# Design review: a minibinder for Herelleviridae ADP-ribose pyrophosphatase

The target was ADP-ribose pyrophosphatase from Herelleviridae.

Target sequence: MNPKVISSEKLFKGAIFDLYRLSIKLANGVVANREIIKKSDSITMLVVNKDNKVLIEYEYRSPLYKTVAGFPAGLIKKDEDPYVTARRELQEETGLLVDPKAFKRVGIYTLSEGFTDERSHVFIVRLTKDNYKTVSTDFDDDEYIGDWKWVSLNSAENQVHSAAANLAIKEFRNISNK

Starting binder sequence: MKDFLEKLVEEIGFDSIKEVQDFIDKQMLEVGKKYGDKDYDKRWDEIMRLAKEYVKKKKEEKQ

This is the structural model for those sequences.
Amino acid sequence: MNPKVISSEKLFKGAIFDLYRLSIKLANGVVANREIIKKSDSITMLVVNKDNKVLIEYEYRSPLYKTVAGFPAGLIKKDEDPYVTARRELQEETGLLVDPKAFKRVGIYTLSEGFTDERSHVFIVRLTKDNYKTVSTDFDDDEYIGDWKWVSLNSAENQVHSAAANLAIKEFRNISNK
Amino acid sequence: MKDFLEKLVEEIGFDSIKEVQDFIDKQMLEVGKKYGDKDYDKRWDEIMRLAKEYVKKKKEEKQ
Repeated sequence: MNPKVISSEKLFKGAIFDLYRLSIKLANGVVANREIIKKSDSITMLVVNKDNKVLIEYEYRSPLYKTVAGFPAGLIKKDEDPYVTARRELQEETGLLVDPKAFKRVGIYTLSEGFTDERSHVFIVRLTKDNYKTVSTDFDDDEYIGDWKWVSLNSAENQVHSAAANLAIKEFRNISNK
Repeated sequence: MKDFLEKLVEEIGFDSIKEVQDFIDKQMLEVGKKYGDKDYDKRWDEIMRLAKEYVKKKKEEKQ
């Protein structure tokens, strides 16, 4: 016997999420309330260069109150294909303009399904000598795009703690062992 | 070295990089419904076909 949503009330409309309270009739007939967050999916990408170094960024994460290492990531815009999101975010954050064919989605994972419907689309992006270039934005390439660098895969694994980034590393190792 | 978008402007006949990017953004959503991750090469084949048709029709409408 499946639980049923009896009612849904939006409690808060945020910039990047909405908060709802659901009333749910559980399988045993009891009615329970659940607060949930609805928001856009995200992308996360492991970018690897020809020297088998991976790209890490350092970003302040407000919920953690600190700057952490992570992989390039961003929210999927309404009516935007996740592959388009990945390419756009990579260019915006790093200045790397990469051939769309280099983007391989390796999975779609829920992030915290106990209270949010957000999923991360996890990509691997392999750079070759021929499939990208560095472009300038409104800033010089050597001044600003973001704080990022190339590190070994082992170094990245020791520094990144997000679930999506670690899944990307594990998927990359699995593909590389074939 | 020219990137993928610059090549499409020159080889297919789009008017600008912006036009190519707008075209790809719109088509990827619909084409992605037909071709999943395992068929990614087919997705790009279809986008190239649609791009050629789009440019041809646009030029014919200007005539």

All structures and binding outcomes described here were predicted by computation, not measured.

## 1. F4I

With the starting binder as the template, F4I in helix 1 came out behind in the prediction. The binder's F4 had rested against target P100, and the isoleucine design could not be placed on the target with confidence. An aromatic ring offers proline a broad, flat face, which a smaller, branched side chain may have failed to replace in this template.

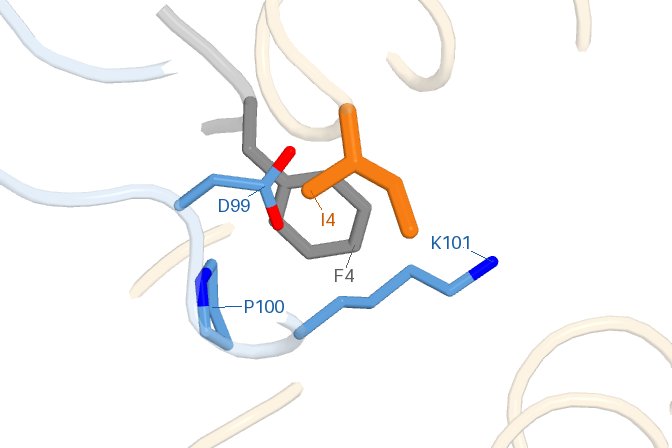
F4I near target D99, P100 and K101, with the old side chain in gray, the new one in orange and target residues in blue. Throughout, dashed lines are the polar contacts of just the one model drawn; the text goes by what most predictions agree on, which may be fewer bonds.

## 2. F4M

F4M put methionine at the same position, and it too finished behind the template in the prediction. No reliable bound arrangement emerged to show whether M4 reached target P100. Methionine is flexible where isoleucine is branched, so the two results together suggested that hydrophobic character alone did not substitute for the ring in the starting binder.

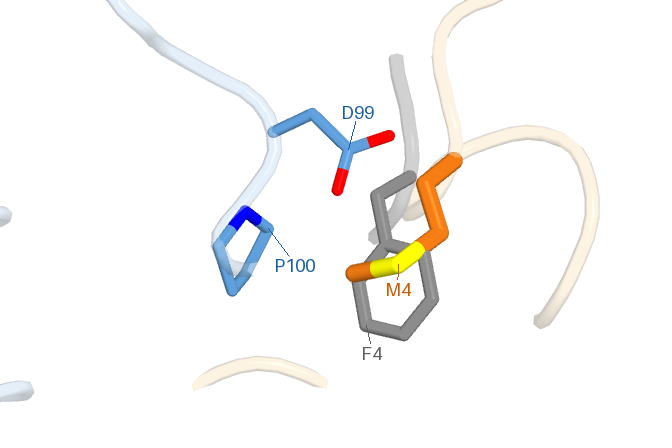
F4M beside target D99 and P100.

## 3. L29W/D37E

The prediction put L29W/D37E far behind the template. Binder L29, in helix 2, had touched target D79, while the binder's loop residue D37 had hydrogen-bonded to target Y83 and formed a salt bridge with target R105. The new complex was too uncertain to interpret. A bulky indole or a longer acid could each have disturbed the fit, and this design did not separate them.

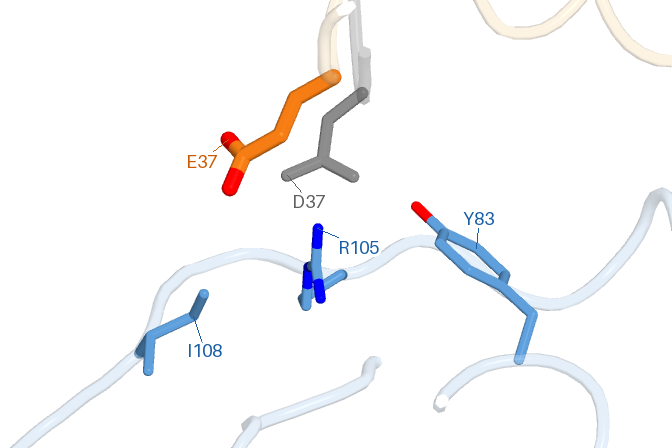
D37E overlaid on the template's pose, with target Y83, R105 and I108.

## 4. M28D/R43N

M28D/R43N changed helices 2 and 3 together and came out far behind in the prediction. Binder M28 had lain across target D81, Y83 and V84, and binder R43 had paired with D81 while leaning on Y83. No dependable placement was found afterward. Adding a negative charge near target D81 while removing its positive partner plausibly caused repulsion, although neither mutation could be blamed individually.

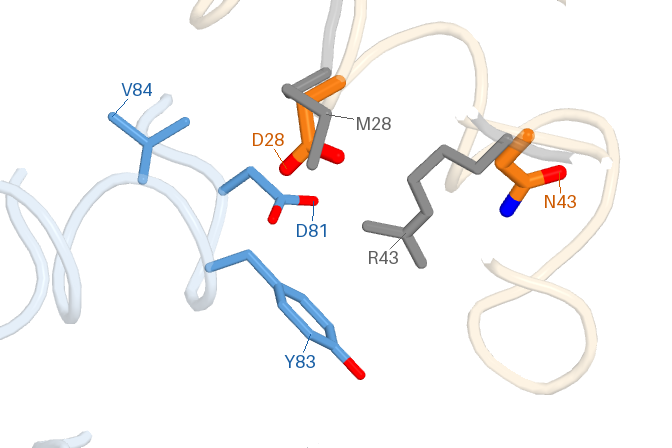
M28D/R43N superimposed on the template's pose, alongside target D81, Y83 and V84.

## 5. D25L

D25L, in helix 2, fell far behind the template in the prediction. Binder D25 had only grazed target V84, so leucine might have seemed a better match for that hydrophobic neighbor. Yet the binder's position on the target became uncertain. The faint contact seen in this template did not explain so large a loss.

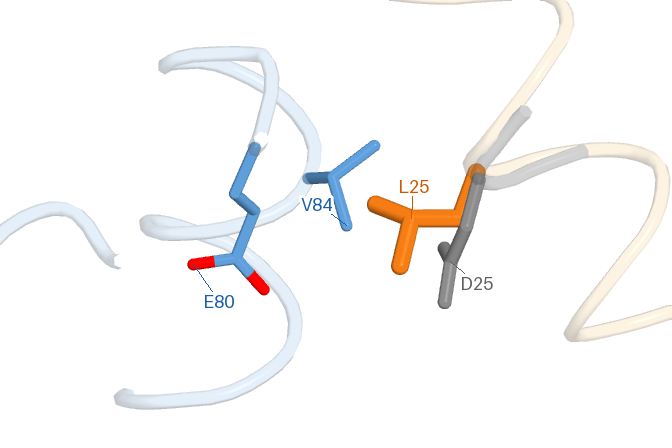
D25L laid onto the template's pose, near target E80 and V84.

## 6. Y40W

Y40W, in helix 3, came out ahead in the prediction and became the template. Binder Y40 had packed against target Y83 and hydrogen-bonded to the backbone of target P100. Tryptophan gave up that bond but lay against target Y83, P100 and K101, while binder R43 lost its contact with Y83. The broader ring probably covered this patch well enough to outweigh both losses.

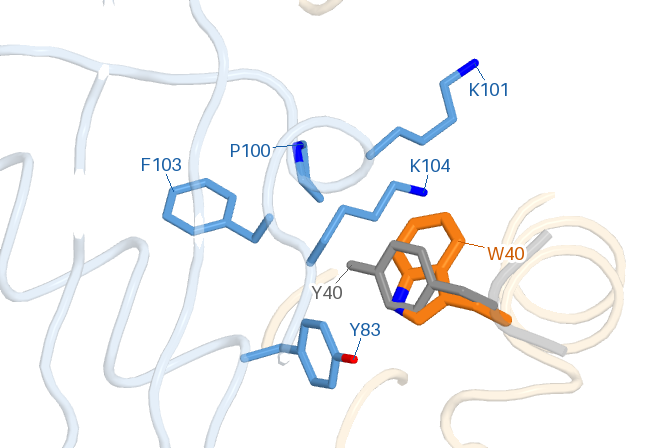
Y40W among target Y83, P100, K101, F103 and K104.

## 7. D3T/F4I

Added to the W40 template, D3T/F4I moved ahead in the prediction, and both mutations were carried forward. In the binder's N-terminal loop, D3 had formed a salt bridge with target K133, whereas T3 packed against target Y132 and K133. Binder F4 had covered target V98, D99 and P100; I4 instead touched D99 and K101 and made a backbone hydrogen bond to D99. Elsewhere, binder Q21 gained packing with target R87, and binder M28 lost contact with target Y83.

F4I alone had fallen behind in design 1, so context appeared to matter. T3 may have let this segment settle differently or simply outweighed a cost of I4, and W40 was now present as well.

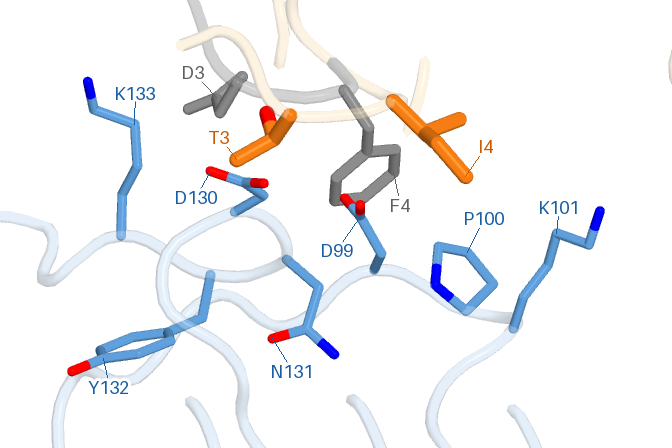
D3T/F4I with target D99 to K101 and D130 to K133.

## 8. L5M/R43N

L5M/R43N landed far behind the new template in the prediction. Binder L5, in helix 1, had sat against target L97, and binder R43 had formed a salt bridge with target D81. The mutated binder had no trustworthy bound structure. R43N was shared with design 4, which cast suspicion on the loss of the charge pair, but a cost from methionine could not be excluded.

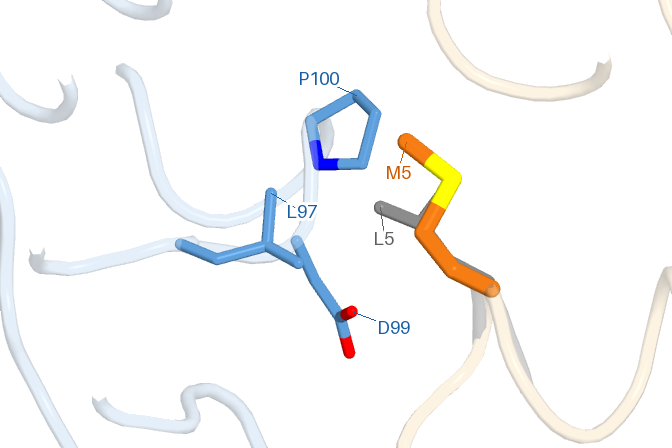
L5M overlaid on the template's pose, beside target L97, D99 and P100.

## 9. Q21R

With Q21R in helix 2, the design came out far behind in the prediction. Binder Q21 had lain alongside target R87 and hydrogen-bonded to target Q91, while the arginine's contacts could not be established with confidence. A longer, positively charged side chain would probably be repelled by R87, whereas a neutral amide can hydrogen-bond there without that penalty.

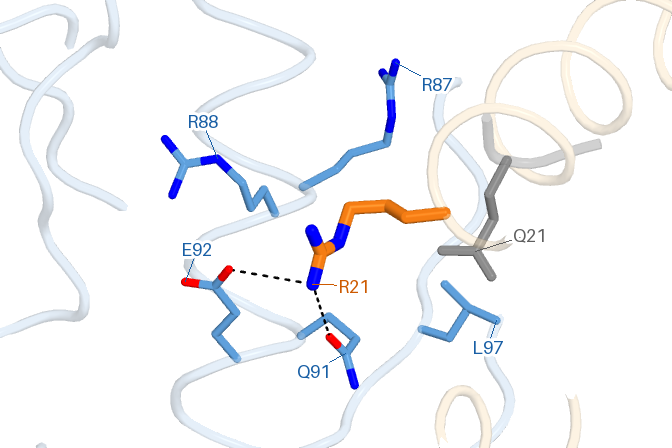
Q21R with target R87, R88, Q91, E92 and L97.

## 10. K2F/D37Q

The loop mutations K2F/D37Q left the design far behind in the prediction. Binder K2 had only brushed target D130, but binder D37 had held a hydrogen bond to target Y83 and a salt bridge to target R105. The resulting complex was uncertain. Glutamine cannot preserve the charge pair, which offered one explanation; a phenylalanine at the polar edge of the site offered another.

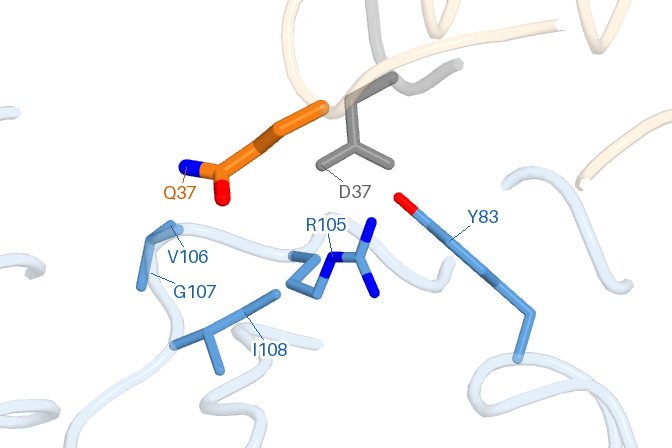
D37Q near target Y83 and R105 to I108.

## 11. W40I/R43I

W40I/R43I placed two isoleucines in helix 3 and ended far behind in the prediction. In this template, binder W40 had rested on target Y83 and binder R43 had paired with target D81. No convincing binding arrangement remained. The design removed both an aromatic surface and a complementary charge, and either loss, or the weaker helix preference of isoleucine, could have contributed.

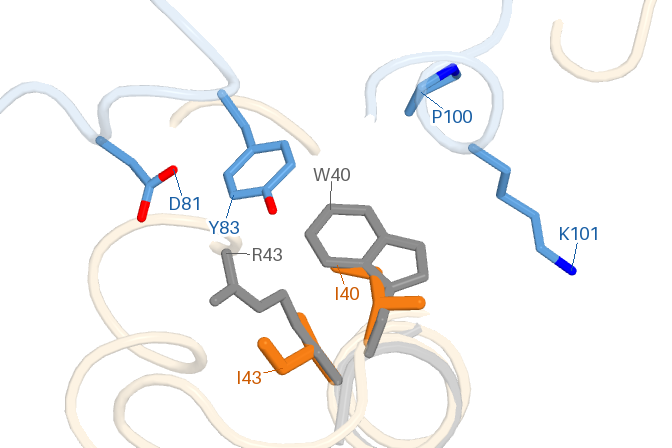
W40I/R43I laid onto the template's pose, with target D81, Y83, P100 and K101.

## 12. L29K

The prediction placed L29K, in helix 2, far behind the template. Binder L29 had packed against target D79 and D81, acidic residues that might have been expected to welcome lysine, yet the design could not be positioned reliably. Leucine's compact nonpolar shape may have mattered more than charge matching, either against the target loop or within the binder itself.

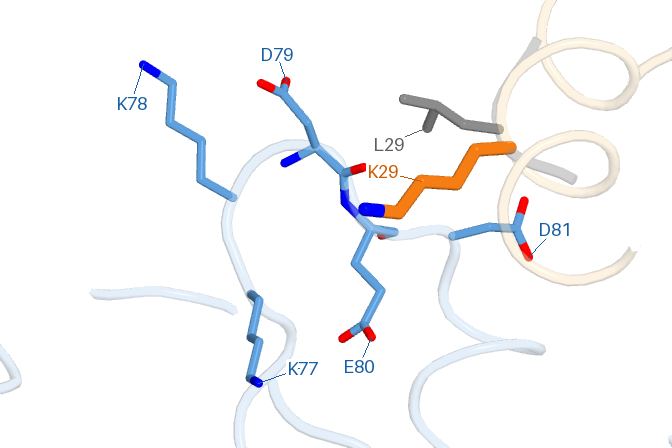
L29K superimposed on the template's pose, next to target K77 to D81.

## 13. L5Y

L5Y, in helix 1, finished ahead in the prediction and joined T3, I4 and W40 in the template. Where binder L5 had touched only target L97, tyrosine extended across L97, V98 and P100 and hydrogen-bonded to the V98 backbone. Binder M28 regained its contact with target Y83, while packing was lost between binder I4 and target K101 and between binder Q21 and target R87. The advantage probably came from combining a wider nonpolar surface with a polar anchor on the target's main chain.

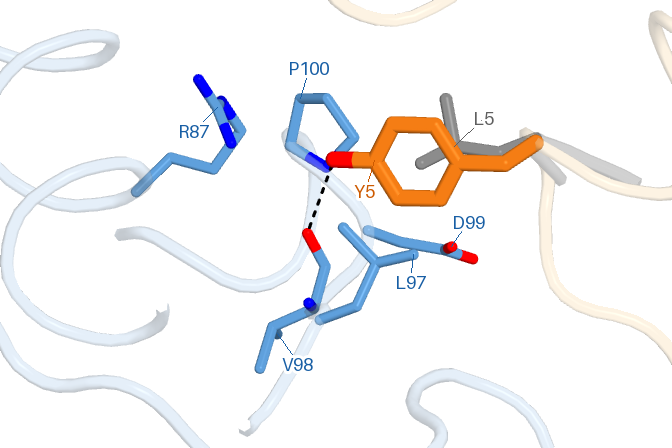
L5Y with target R87 and L97 to P100.

## 14. M1G/D37E

Against the Y5 template, M1G/D37E came out behind in the prediction. Binder M1 had packed against target K129 and D130, and glycine replaced that packing with a backbone hydrogen bond to D130. Binder E37 kept the hydrogen bond to target Y83 and the salt bridge to target R105, but its packing shifted from R105 to Y83. With those polar links intact, the cost may have lain in the missing methionine or in the fit of the longer acid.

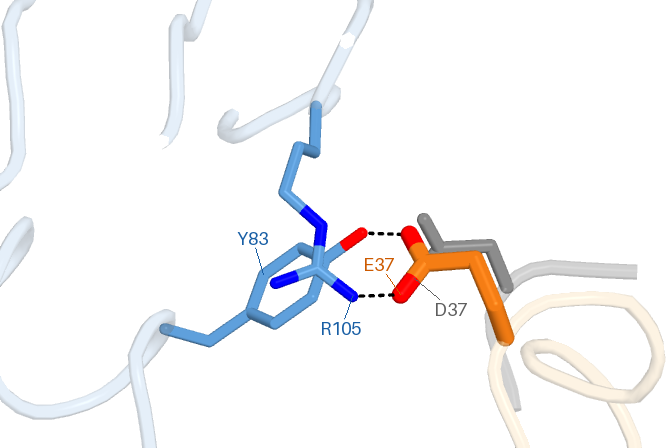
D37E beside target Y83 and R105.

## 15. Y5R

Y5R dropped the design far behind in the prediction. Binder Y5 had spanned target L97, V98 and P100 and bonded to the V98 backbone; with arginine, no credible complex was obtained. Although arginine can donate hydrogen bonds, its charge probably suited this hydrophobic stretch poorly, given that uncharged leucine and tyrosine had both been accommodated.

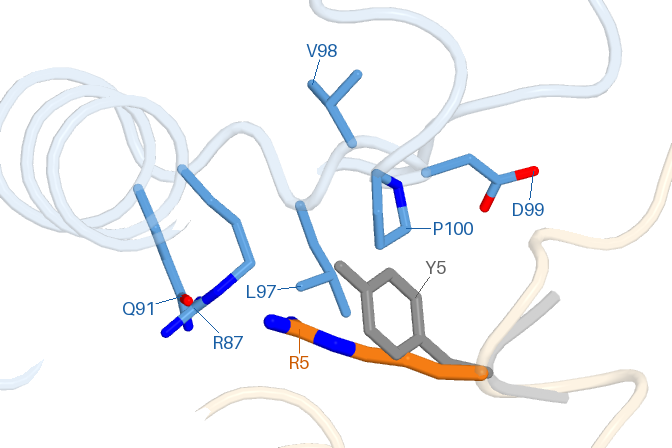
Y5R overlaid on the template's pose, among target R87, Q91 and L97 to P100.

## 16. D25I

D25I, in helix 2, also came out far behind in the prediction. In this template, binder D25 had touched target V84 and formed a salt bridge with target R87, and isoleucine kept only the V84 contact. Target D81 also lost its salt bridge with binder R43 and its packing with binder L29. New contacts from binder I24 to target P100 and from binder R43 to target Y83 evidently did not compensate. Together with D25L, this suggested that the acid helped seat helix 2 in a way that nonpolar side chains could not.

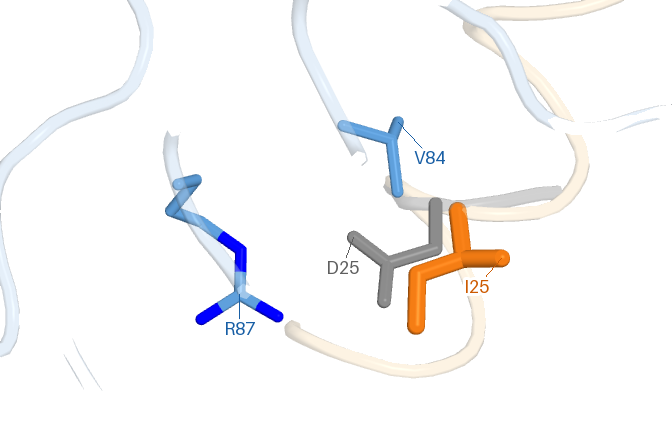
D25I next to target V84 and R87.

## 17. I24R/L29K

I24R/L29K added two positive charges to helix 2 and ran far behind the template in the prediction. Binder I24 had made only glancing contact with target P100, and binder L29 had lain against target D79 and D81. The new design's placement was doubtful. L29K had already caused a large setback alone and may have sufficed here, leaving the effect of I24R unknown.

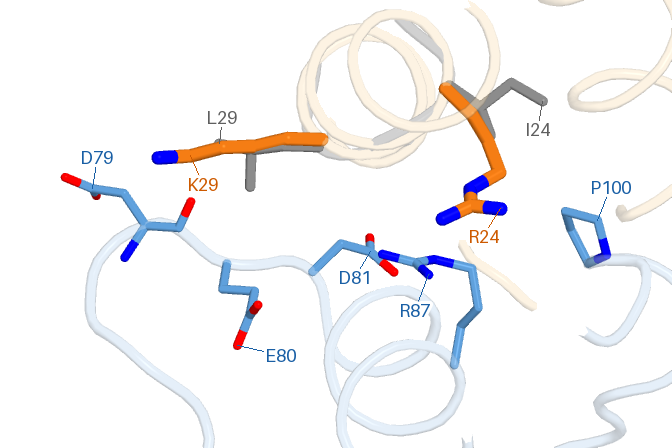
I24R/L29K laid onto the template's pose, with target D79, E80, D81, R87 and P100.

## The final template

Design 13 was the best overall. It carried D3T/F4I/L5Y/Y40W and came out far ahead of the starting binder in the prediction, with a confidently modelled interface.

Final binder sequence: MKTIYEKLVEEIGFDSIKEVQDFIDKQMLEVGKKYGDKDWDKRWDEIMRLAKEYVKKKKEEKQ

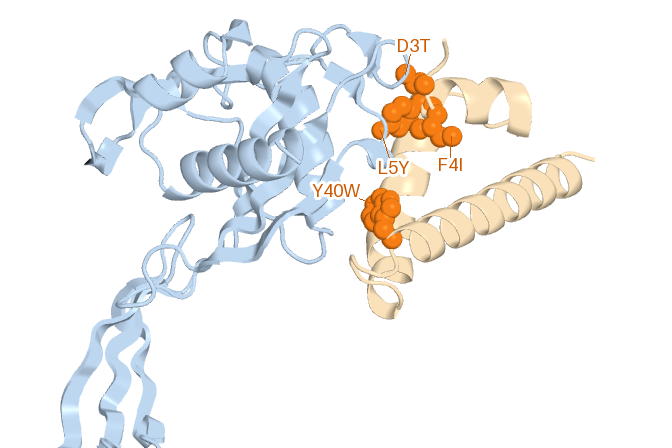
The whole final complex, with the target in pale blue, the binder in pale orange and the side chains changed by D3T/F4I/L5Y/Y40W as orange spheres.

## What this target wants from a binder

The predictions favored large aromatic side chains around target P100: tyrosine at binder position 5, reaching target L97 and the V98 backbone, and tryptophan at position 40, spanning target Y83, P100 and K101. Each was supported by a single mutation. Binder T3 and I4 were favored as a pair, although replacing F4 alone had been unfavorable in the starting binder. Further packing came from binder M1, M28, L29 and W44, of which only L29 was changed on its own.

Around this packing, the favored designs kept binder D25 near target R87, D37 near target R105 and Y83, R43 near target D81, and a neutral Q21 near target R87 and Q91. The case for D37 and R43 rested on modelled contacts and paired mutations, and the salt bridge from binder E6 to target K133 went untested.

The predictions argued against arginine at binder positions 5 and 21, lysine at 29, and leucine or isoleucine at 25. They also cautioned against choosing a side chain from its nearest target neighbor alone, since both a positive charge beside the acidic loop and a hydrophobic residue beside V84 came out far behind.